Scientist: The target is an alpha-D-phosphohexomutase C-terminal domain-containing protein from Prevotellaceae.

Target sequence: MALFLTGLAKKKCKVSELRATFPNYTIAKNRIDLTPDTDIDAILHNIKDIYANDSNATVNDIDGVKIDFPDSWVHLRKSNTEPIIRVYSEAATIEQADALAKKITDIVN

Starting minibinder sequence: SSAALYAYLLRLEMDARHDAFIVSDMDDSEEEDLIKKTGLTKEQAKKKMPAEFEAEFEAAVAAA

Computed backbone of the complex, before any changes:
């Protein structure tokens, strides 16, 4: 692996060949519908707290809450224009990405 | 290690796709926030962010 990667670094056109070995991850777009009574900050804080204790997750709260797993991620963002939380996720298949989004949505609902 | 490098490069690619998707999905109000925070329009961010990720990718491979 190391010798192969080093050889690729010295030939710029070989970077595309390295990238071709990566899985074809797929992004899903989902949403959580809100009511006027919904405390968005409390929802995001709760999600952050749940995954802050997970040794397989890395949490970033600079823009909503983004949770990184070794081979997937989910990102919750407040919408400026609609009463929703946008839920973006990426995994090896669209079905897995949607399942991750559903897991997060189930915590909220 | 080479396994650690591969994992880092894979994560960098996921970050690149994440940023590209978020920018592509922004509405006008979100673009206004982007301009205020960064000085970049949506179109400028779409061009600049992939170039920055590509440079990071190449630097990481070269350092190995």
């Amino acid at each position: 692996m190391a010798l192969f990667l080093t050889g690729l670094a010295k030939k710029k056109c070989k970077v595309s060949e390295l990238r071709a070995t990566f899985p074809n991850y797929t992004i899903a777009k989902n949403r959580i519908d809100l009511t006027p009574d919904t405390d968005i900050d409390a929802i995001l804080h709760n999600i952050k707290d749940i995954y802050a204790n997970d040794s397989n997750a890395t949490v970033n709260d600079i823009d909503g809450v983004k949770i990184d797993f070794p081979d997937s991620w989910v990102h919750l963002r407040k919408s400026n224009t609609e009463p929703i939380i946008r839920v973006y996720s990426e995994a090896a298949t669209i079905e897995q990405a949607d399942a991750l989004a559903k897991k997060i949505t189930d915590i909220v609902n | 290690s080479s396994a650690a490098l591969y994992a880092y490069l894979l994560r960098l690619e996921m970050d690149a796709r994440h940023d590209a998707f978020i920018v592509s999905d922004m509405d006008d109000s979100e673009e206004e926030d982007l301009i205020k925070k960064t000085g970049l329009t949506k179109e400028q961010a779409k061009k600049k962010m992939p170039a920055e990720f590509e440079a990071e990718f190449e630097a990481a491979v070269a350092a190995a």

Colleague: All structures and outcomes here are computed predictions, untested by experiment.

Scientist: The first step changes the binder's glutamate 13 to aspartate, arginine 17 to tyrosine and glutamate 54 to lysine. What happens?

Colleague: That is predicted to be strongly damaging, so the starting design remains our reference. In it, both glutamates form salt bridges with target Arg19, and binder Arg17 pairs with target Glu90. The variant has no reliable placement, perhaps because shortening, removing and reversing charges disturbs all these pairs.

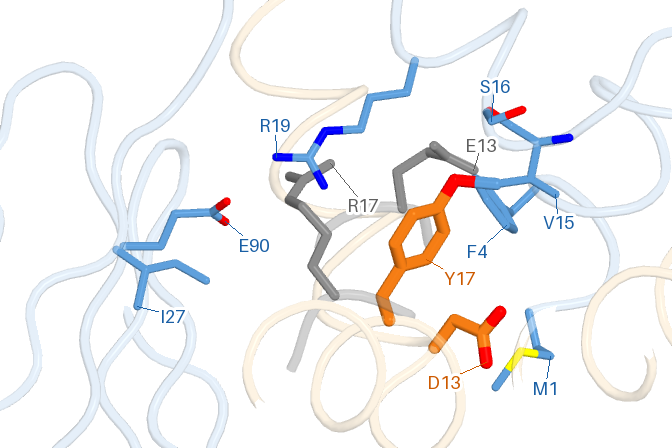
Arginine 17 to tyrosine and glutamate 13 to aspartate near target Arg19 and Glu90, with old side chains gray, new ones orange and target residues blue. Each close-up shows one of several predicted models, with close polar atoms joined by dashes; the description keeps to bonds found in a majority of the models.

Scientist: What about glutamate 13 to glutamine with phenylalanine 21 to tyrosine?

Colleague: The pair is predicted to be damaging, and the reference stands. On the binder's first helix, neutral Gln13 gives up the salt bridge to target Arg19. Tyr21 keeps the phenylalanine's contacts with target Ile27 and Tyr88 but loses Lys29. Their separate effects are unclear.

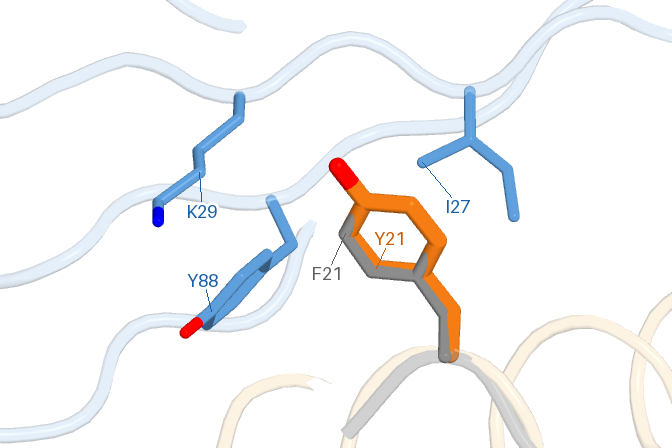
Phenylalanine 21 to tyrosine beside target Ile27, Lys29 and Tyr88.

Scientist: And arginine 11 to methionine with aspartate 25 to phenylalanine?

Colleague: Severe damage is predicted. Binder Arg11 pairs with target Asp68, while binder Asp25 pairs with target Lys29 and hydrogen-bonds to Tyr88. Hydrophobic side chains cannot supply those bonds, which may explain why the model finds no dependable pose.

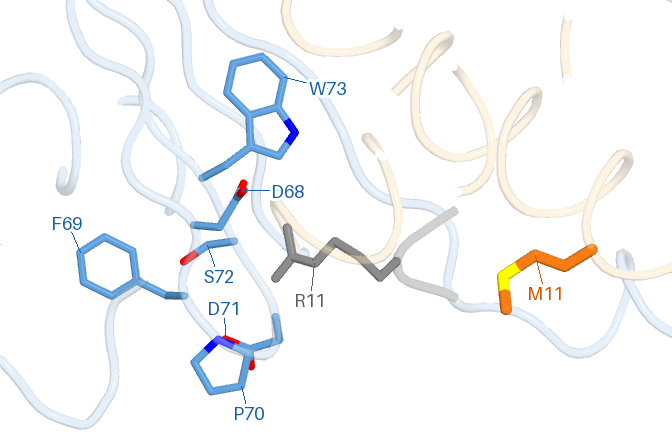
Arginine 11 to methionine, overlaid on the reference pose near target Asp68 and Phe69.

Scientist: Suppose we change aspartate 19 to alanine and phenylalanine 21 to tyrosine?

Colleague: This is predicted to be very damaging. Binder position 19 has no steady target contact either way, and Tyr21 again touches target Ile27 and Tyr88. Yet the binder shifts, and its Tyr6 and Leu10 leave target Phe22. The local contacts don't explain that movement.

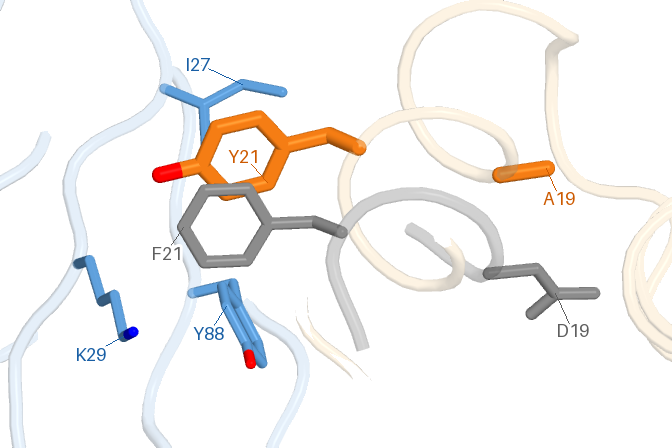
Phenylalanine 21 to tyrosine and aspartate 19 to alanine, with target Ile27, Lys29 and Tyr88.

Scientist: How does methionine 14 to arginine fare with phenylalanine 21 to tyrosine?

Colleague: It is predicted to be advantageous and becomes the reference. Binder Met14 rested against target Asp71, Ser72 and Trp73. Arg14 keeps the Trp73 contact, forms a salt bridge with Asp68 and hydrogen-bonds to the backbone of Phe69, Pro70 and Ser72, while binder Arg11 loses its bond to Phe69. Arginine's several donors plausibly suit this cluster of oxygens, though the gain belongs to both replacements together.

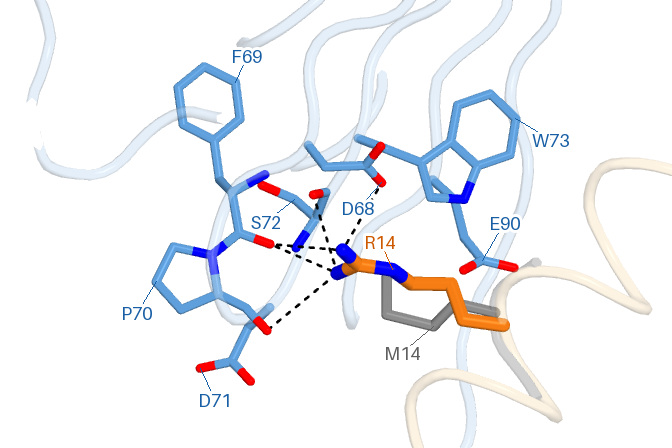
Methionine 14 to arginine beside target Asp68, Phe69, Pro70, Ser72 and Trp73.

Scientist: Next, glutamate 13 to glutamine, alanine 51 to lysine and glutamate 56 to lysine?

Colleague: The prediction is advantageous, and all three enter the reference. Gln13 again loses the salt bridge to target Arg19, and neither third-helix lysine holds a target contact. Elsewhere, binder Leu9 meets target Phe22 and binder Phe53 meets Arg19. The cause is uncertain, but the salt bridge from position 13 appears dispensable here.

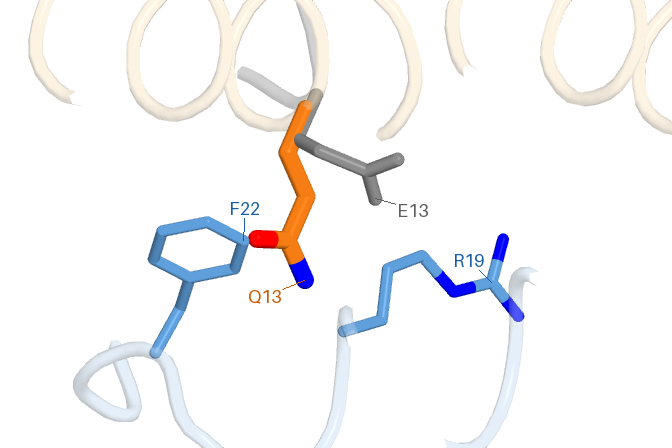
Glutamate 13 to glutamine near target Arg19 and Phe22.

Scientist: What comes of leucine 5 to phenylalanine and phenylalanine 57 to tyrosine?

Colleague: They are predicted to be damaging, so we keep the reference. Binder position 5 makes no lasting target contact. Phe57, on the third helix, nestles among target Val15, Leu18, Arg19 and Phe22, whereas Tyr57 retains only Val15 and Leu18. The added hydroxyl may fit this largely hydrophobic patch poorly.

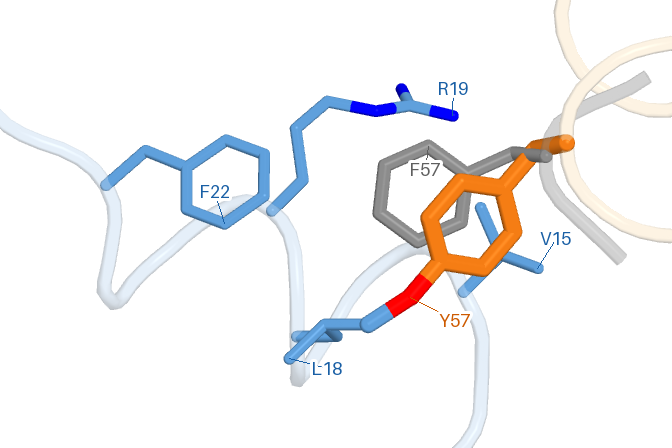
Phenylalanine 57 to tyrosine among target Val15, Leu18, Arg19 and Phe22.

Scientist: And tyrosine 21 to aspartate with isoleucine 22 to proline?

Colleague: Heavily damaging, the model predicts. In the reference, binder Tyr21 lies against target Ile27 and Tyr88, and binder Ile22 against Arg77 and Tyr88. The variant cannot be placed with confidence. Aspartate removes the aromatic surface and proline tends to break helices, so either could contribute.

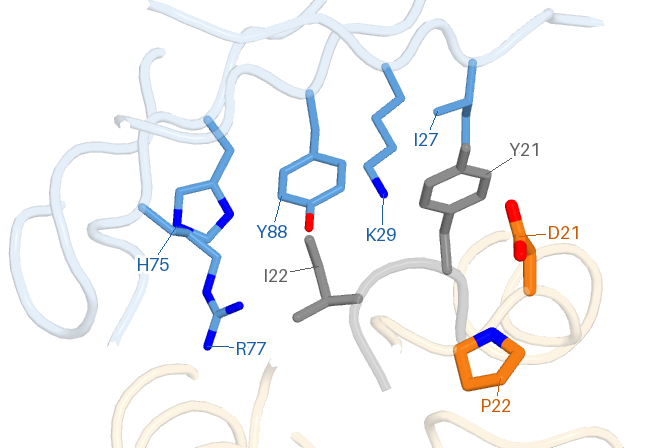
Tyrosine 21 to aspartate and isoleucine 22 to proline, overlaid on the reference pose near target Ile27, Arg77 and Tyr88.

Scientist: What about alanine 16 to leucine and alanine 20 to methionine?

Colleague: This step is predicted to be advantageous, and both carry forward. Neither position steadily touches the target, before or after, so contacts offer no explanation. Larger hydrophobic side chains might support the binder's first helix, but that is conjecture.

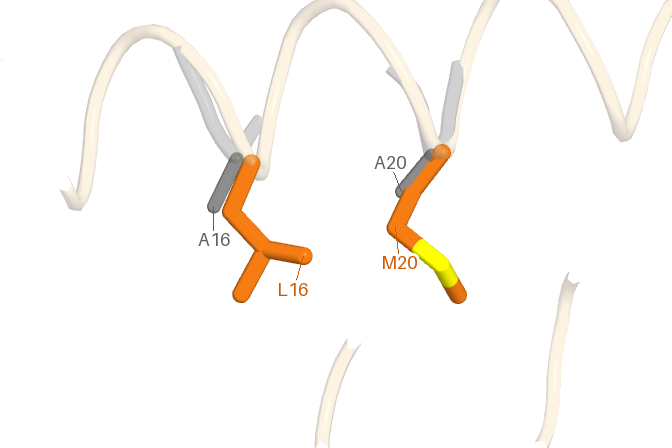
Alanine 16 to leucine and alanine 20 to methionine, with no target residue close enough to draw.

Scientist: How about arginine 17 to glutamate and serine 29 to tryptophan?

Colleague: The predicted effect is strongly damaging. Binder Arg17's salt bridge with target Glu90 gives way to two neighboring negative charges, which probably repel. On the second helix, Trp29 loses the serine's hydrogen bond to target Asn80. Binder Arg14 also loses its pairing with target Asp68.

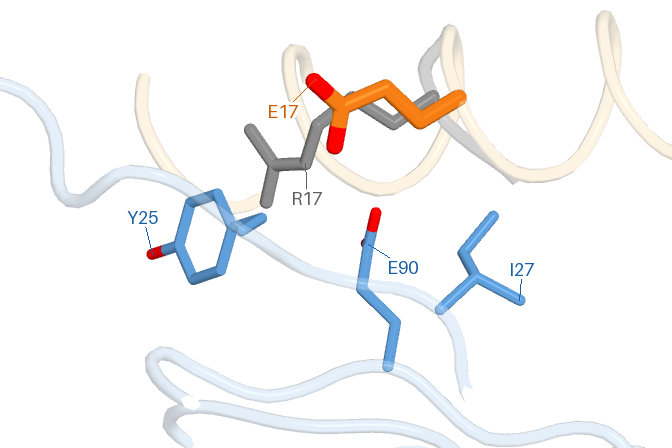
Arginine 17 to glutamate near target Tyr25, Ile27 and Glu90.

Scientist: Then isoleucine 22 to arginine with valine 61 to serine?

Colleague: Those are predicted to do major damage. Binder Arg22 gains a salt bridge with target Asp63, but loses isoleucine's contact with Tyr88 and sits beside the positive Arg77. Binder Asp25 trades target Lys29 for Arg77 and Arg86, while position 61 only grazes the target either way. New salt bridges apparently fail to offset the disruption.

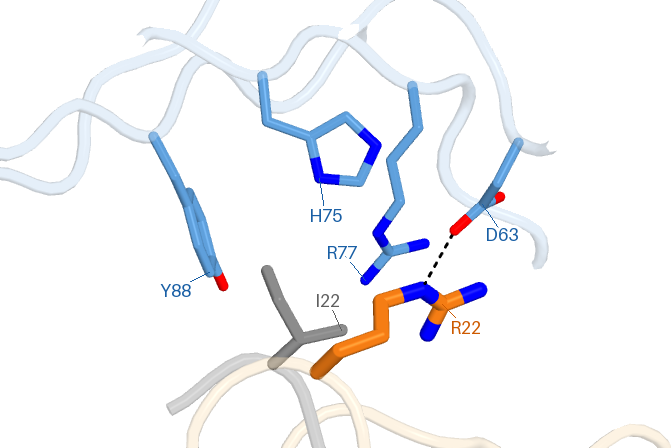
Isoleucine 22 to arginine near target Asp63, Arg77 and Tyr88.

Scientist: What does glutamate 30 to arginine do alongside phenylalanine 53 to valine?

Colleague: It too is predicted to be highly damaging. Binder Glu30 pairs with target Arg77 and Arg86. Arg30 reaches Asp63 instead and brings its positive charge close to Arg77, a likely mismatch. The smaller Val53 also loses the ring's contact with target Arg19.

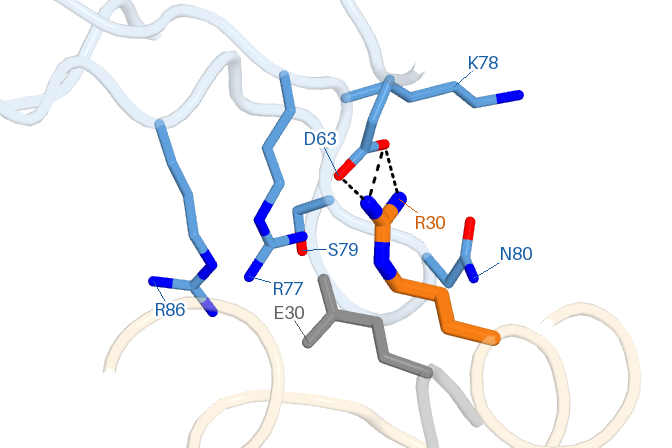
Glutamate 30 to arginine near target Asp63, Arg77 and Arg86.

Scientist: And leucine 9 to glutamate, leucine 10 to isoleucine and tyrosine 21 to glutamine?

Colleague: Together they are predicted to be very damaging. Binder Glu9 still touches target Phe22 and even gains a salt bridge with Arg19, while Ile10 keeps Phe22 but loses Pro23. Gln21 retains the tyrosine's neighbors, target Ile27 and Tyr88. Polar side chains may cover these hydrophobic surfaces less well, and binder Asp33 also loses its bond to target Asn80.

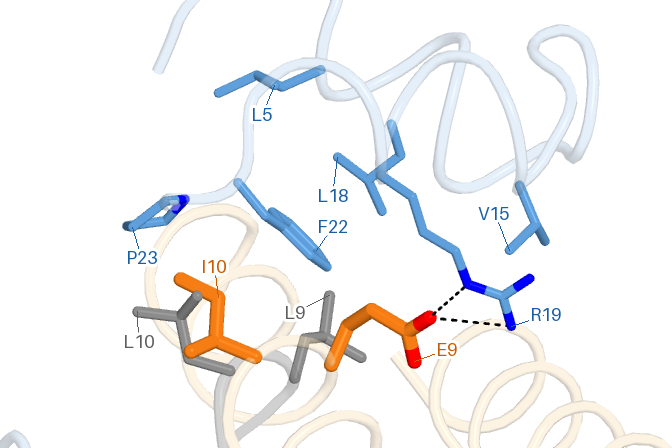
Leucine 9 to glutamate and leucine 10 to isoleucine near target Leu18, Arg19, Phe22 and Pro23.

Scientist: What about serine 29 to arginine with glutamate 30 to glutamine?

Colleague: The model predicts severe damage and gives no trustworthy pose. Binder Ser29 had bonded to target Asn80, and Glu30 to Arg77 and Arg86. Removing an acid and adding a base beside those arginines probably spoils the charge match.

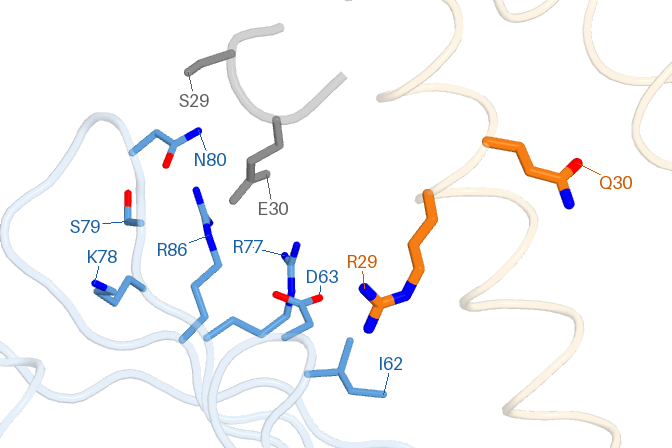
Serine 29 to arginine and glutamate 30 to glutamine, overlaid on the reference pose near target Arg77, Asn80 and Arg86.

Scientist: Suppose we take isoleucine 22 to threonine, aspartate 25 to isoleucine and aspartate 33 to serine?

Colleague: That is predicted to be strongly damaging, with the binder's placement left uncertain. Threonine offers less hydrophobic surface to target Tyr88, and isoleucine cannot reproduce Asp25's bonds to target Lys29 and Tyr88. Serine may be too short to reach target Asn80 as Asp33 does.

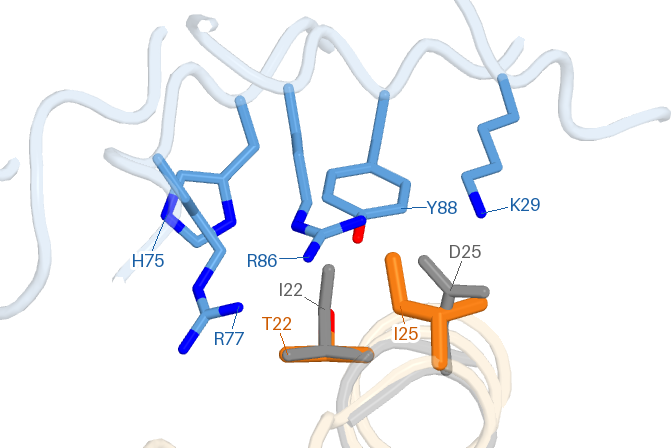
Aspartate 25 to isoleucine and isoleucine 22 to threonine, overlaid on the reference pose near target Lys29, Arg77 and Tyr88.

Scientist: And serine 29 to glycine, glutamate 30 to glutamine and phenylalanine 57 to leucine?

Colleague: The predicted damage is large, so the reference is unchanged. Binder Gly29 loses target Asn80, and Gln30 merely brushes Arg77 and Asn80, with its salt bridges gone. Leu57 keeps target Val15 and Phe22 but loses Leu18 and Arg19, suggesting it fills that patch less completely.

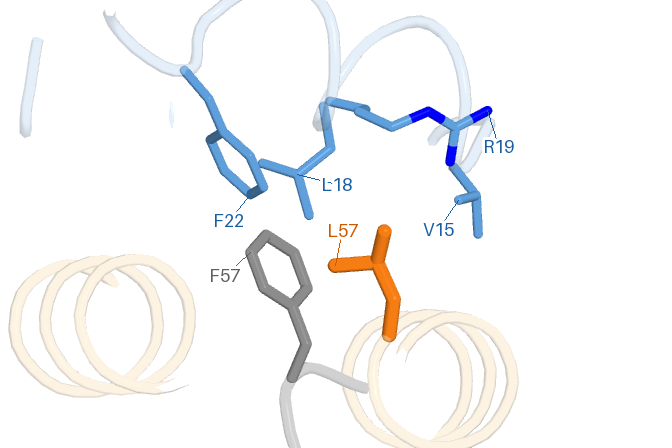
Phenylalanine 57 to leucine among target Val15, Leu18, Arg19 and Phe22.

Scientist: Which design is best overall?

Colleague: The one carrying Gln13, Arg14, Leu16, Met20, Tyr21, Lys51 and Lys56. It is predicted to be far better than the start, with a confidently modelled interface.

Final sequence: SSAALYAYLLRLQRDLRHDMYIVSDMDDSEEEDLIKKTGLTKEQAKKKMPKEFEAKFEAAVAAA

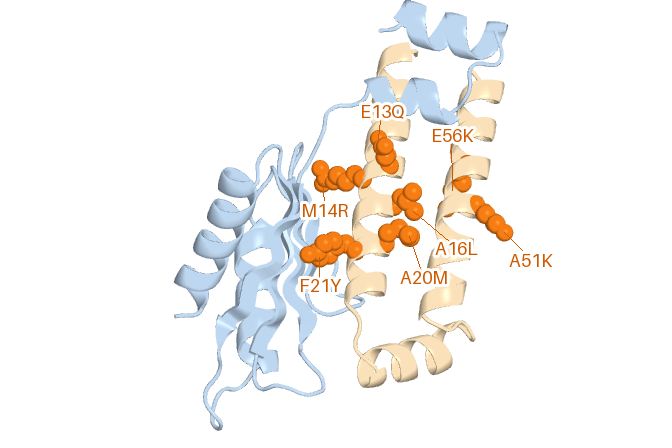
The final complex, with the target pale blue, the binder pale orange and side chains differing from the start as orange spheres.

Scientist: So what does this target want from a binder?

Colleague: Every step combines replacements, so individual preferences are inferred. The predictions favor binder arginines at 11 and 14 for target Asp68, with Arg14 also bonding to the nearby backbone, and at 17 for Glu90. They favor binder acids at 25 for target Lys29, at 27 and 30 for the Arg77 and Arg86 region, and at 54 for Arg19. Binder Ser29 and Asp33 supply hydrogen bonds to target Asn80, and binder His18 to target His75.

For packing, they favor an aromatic ring at binder position 21 and isoleucine at 22 against target Tyr88. Binder Tyr6, Leu9 and Leu10 cover target Phe22, and Phe57 fills the patch beside it.

They disfavor reversing or removing those paired charges, putting proline in the first helix, and making the hydrophobic contacts smaller or more polar. An extra salt bridge is no guarantee of a better prediction when existing contacts are lost.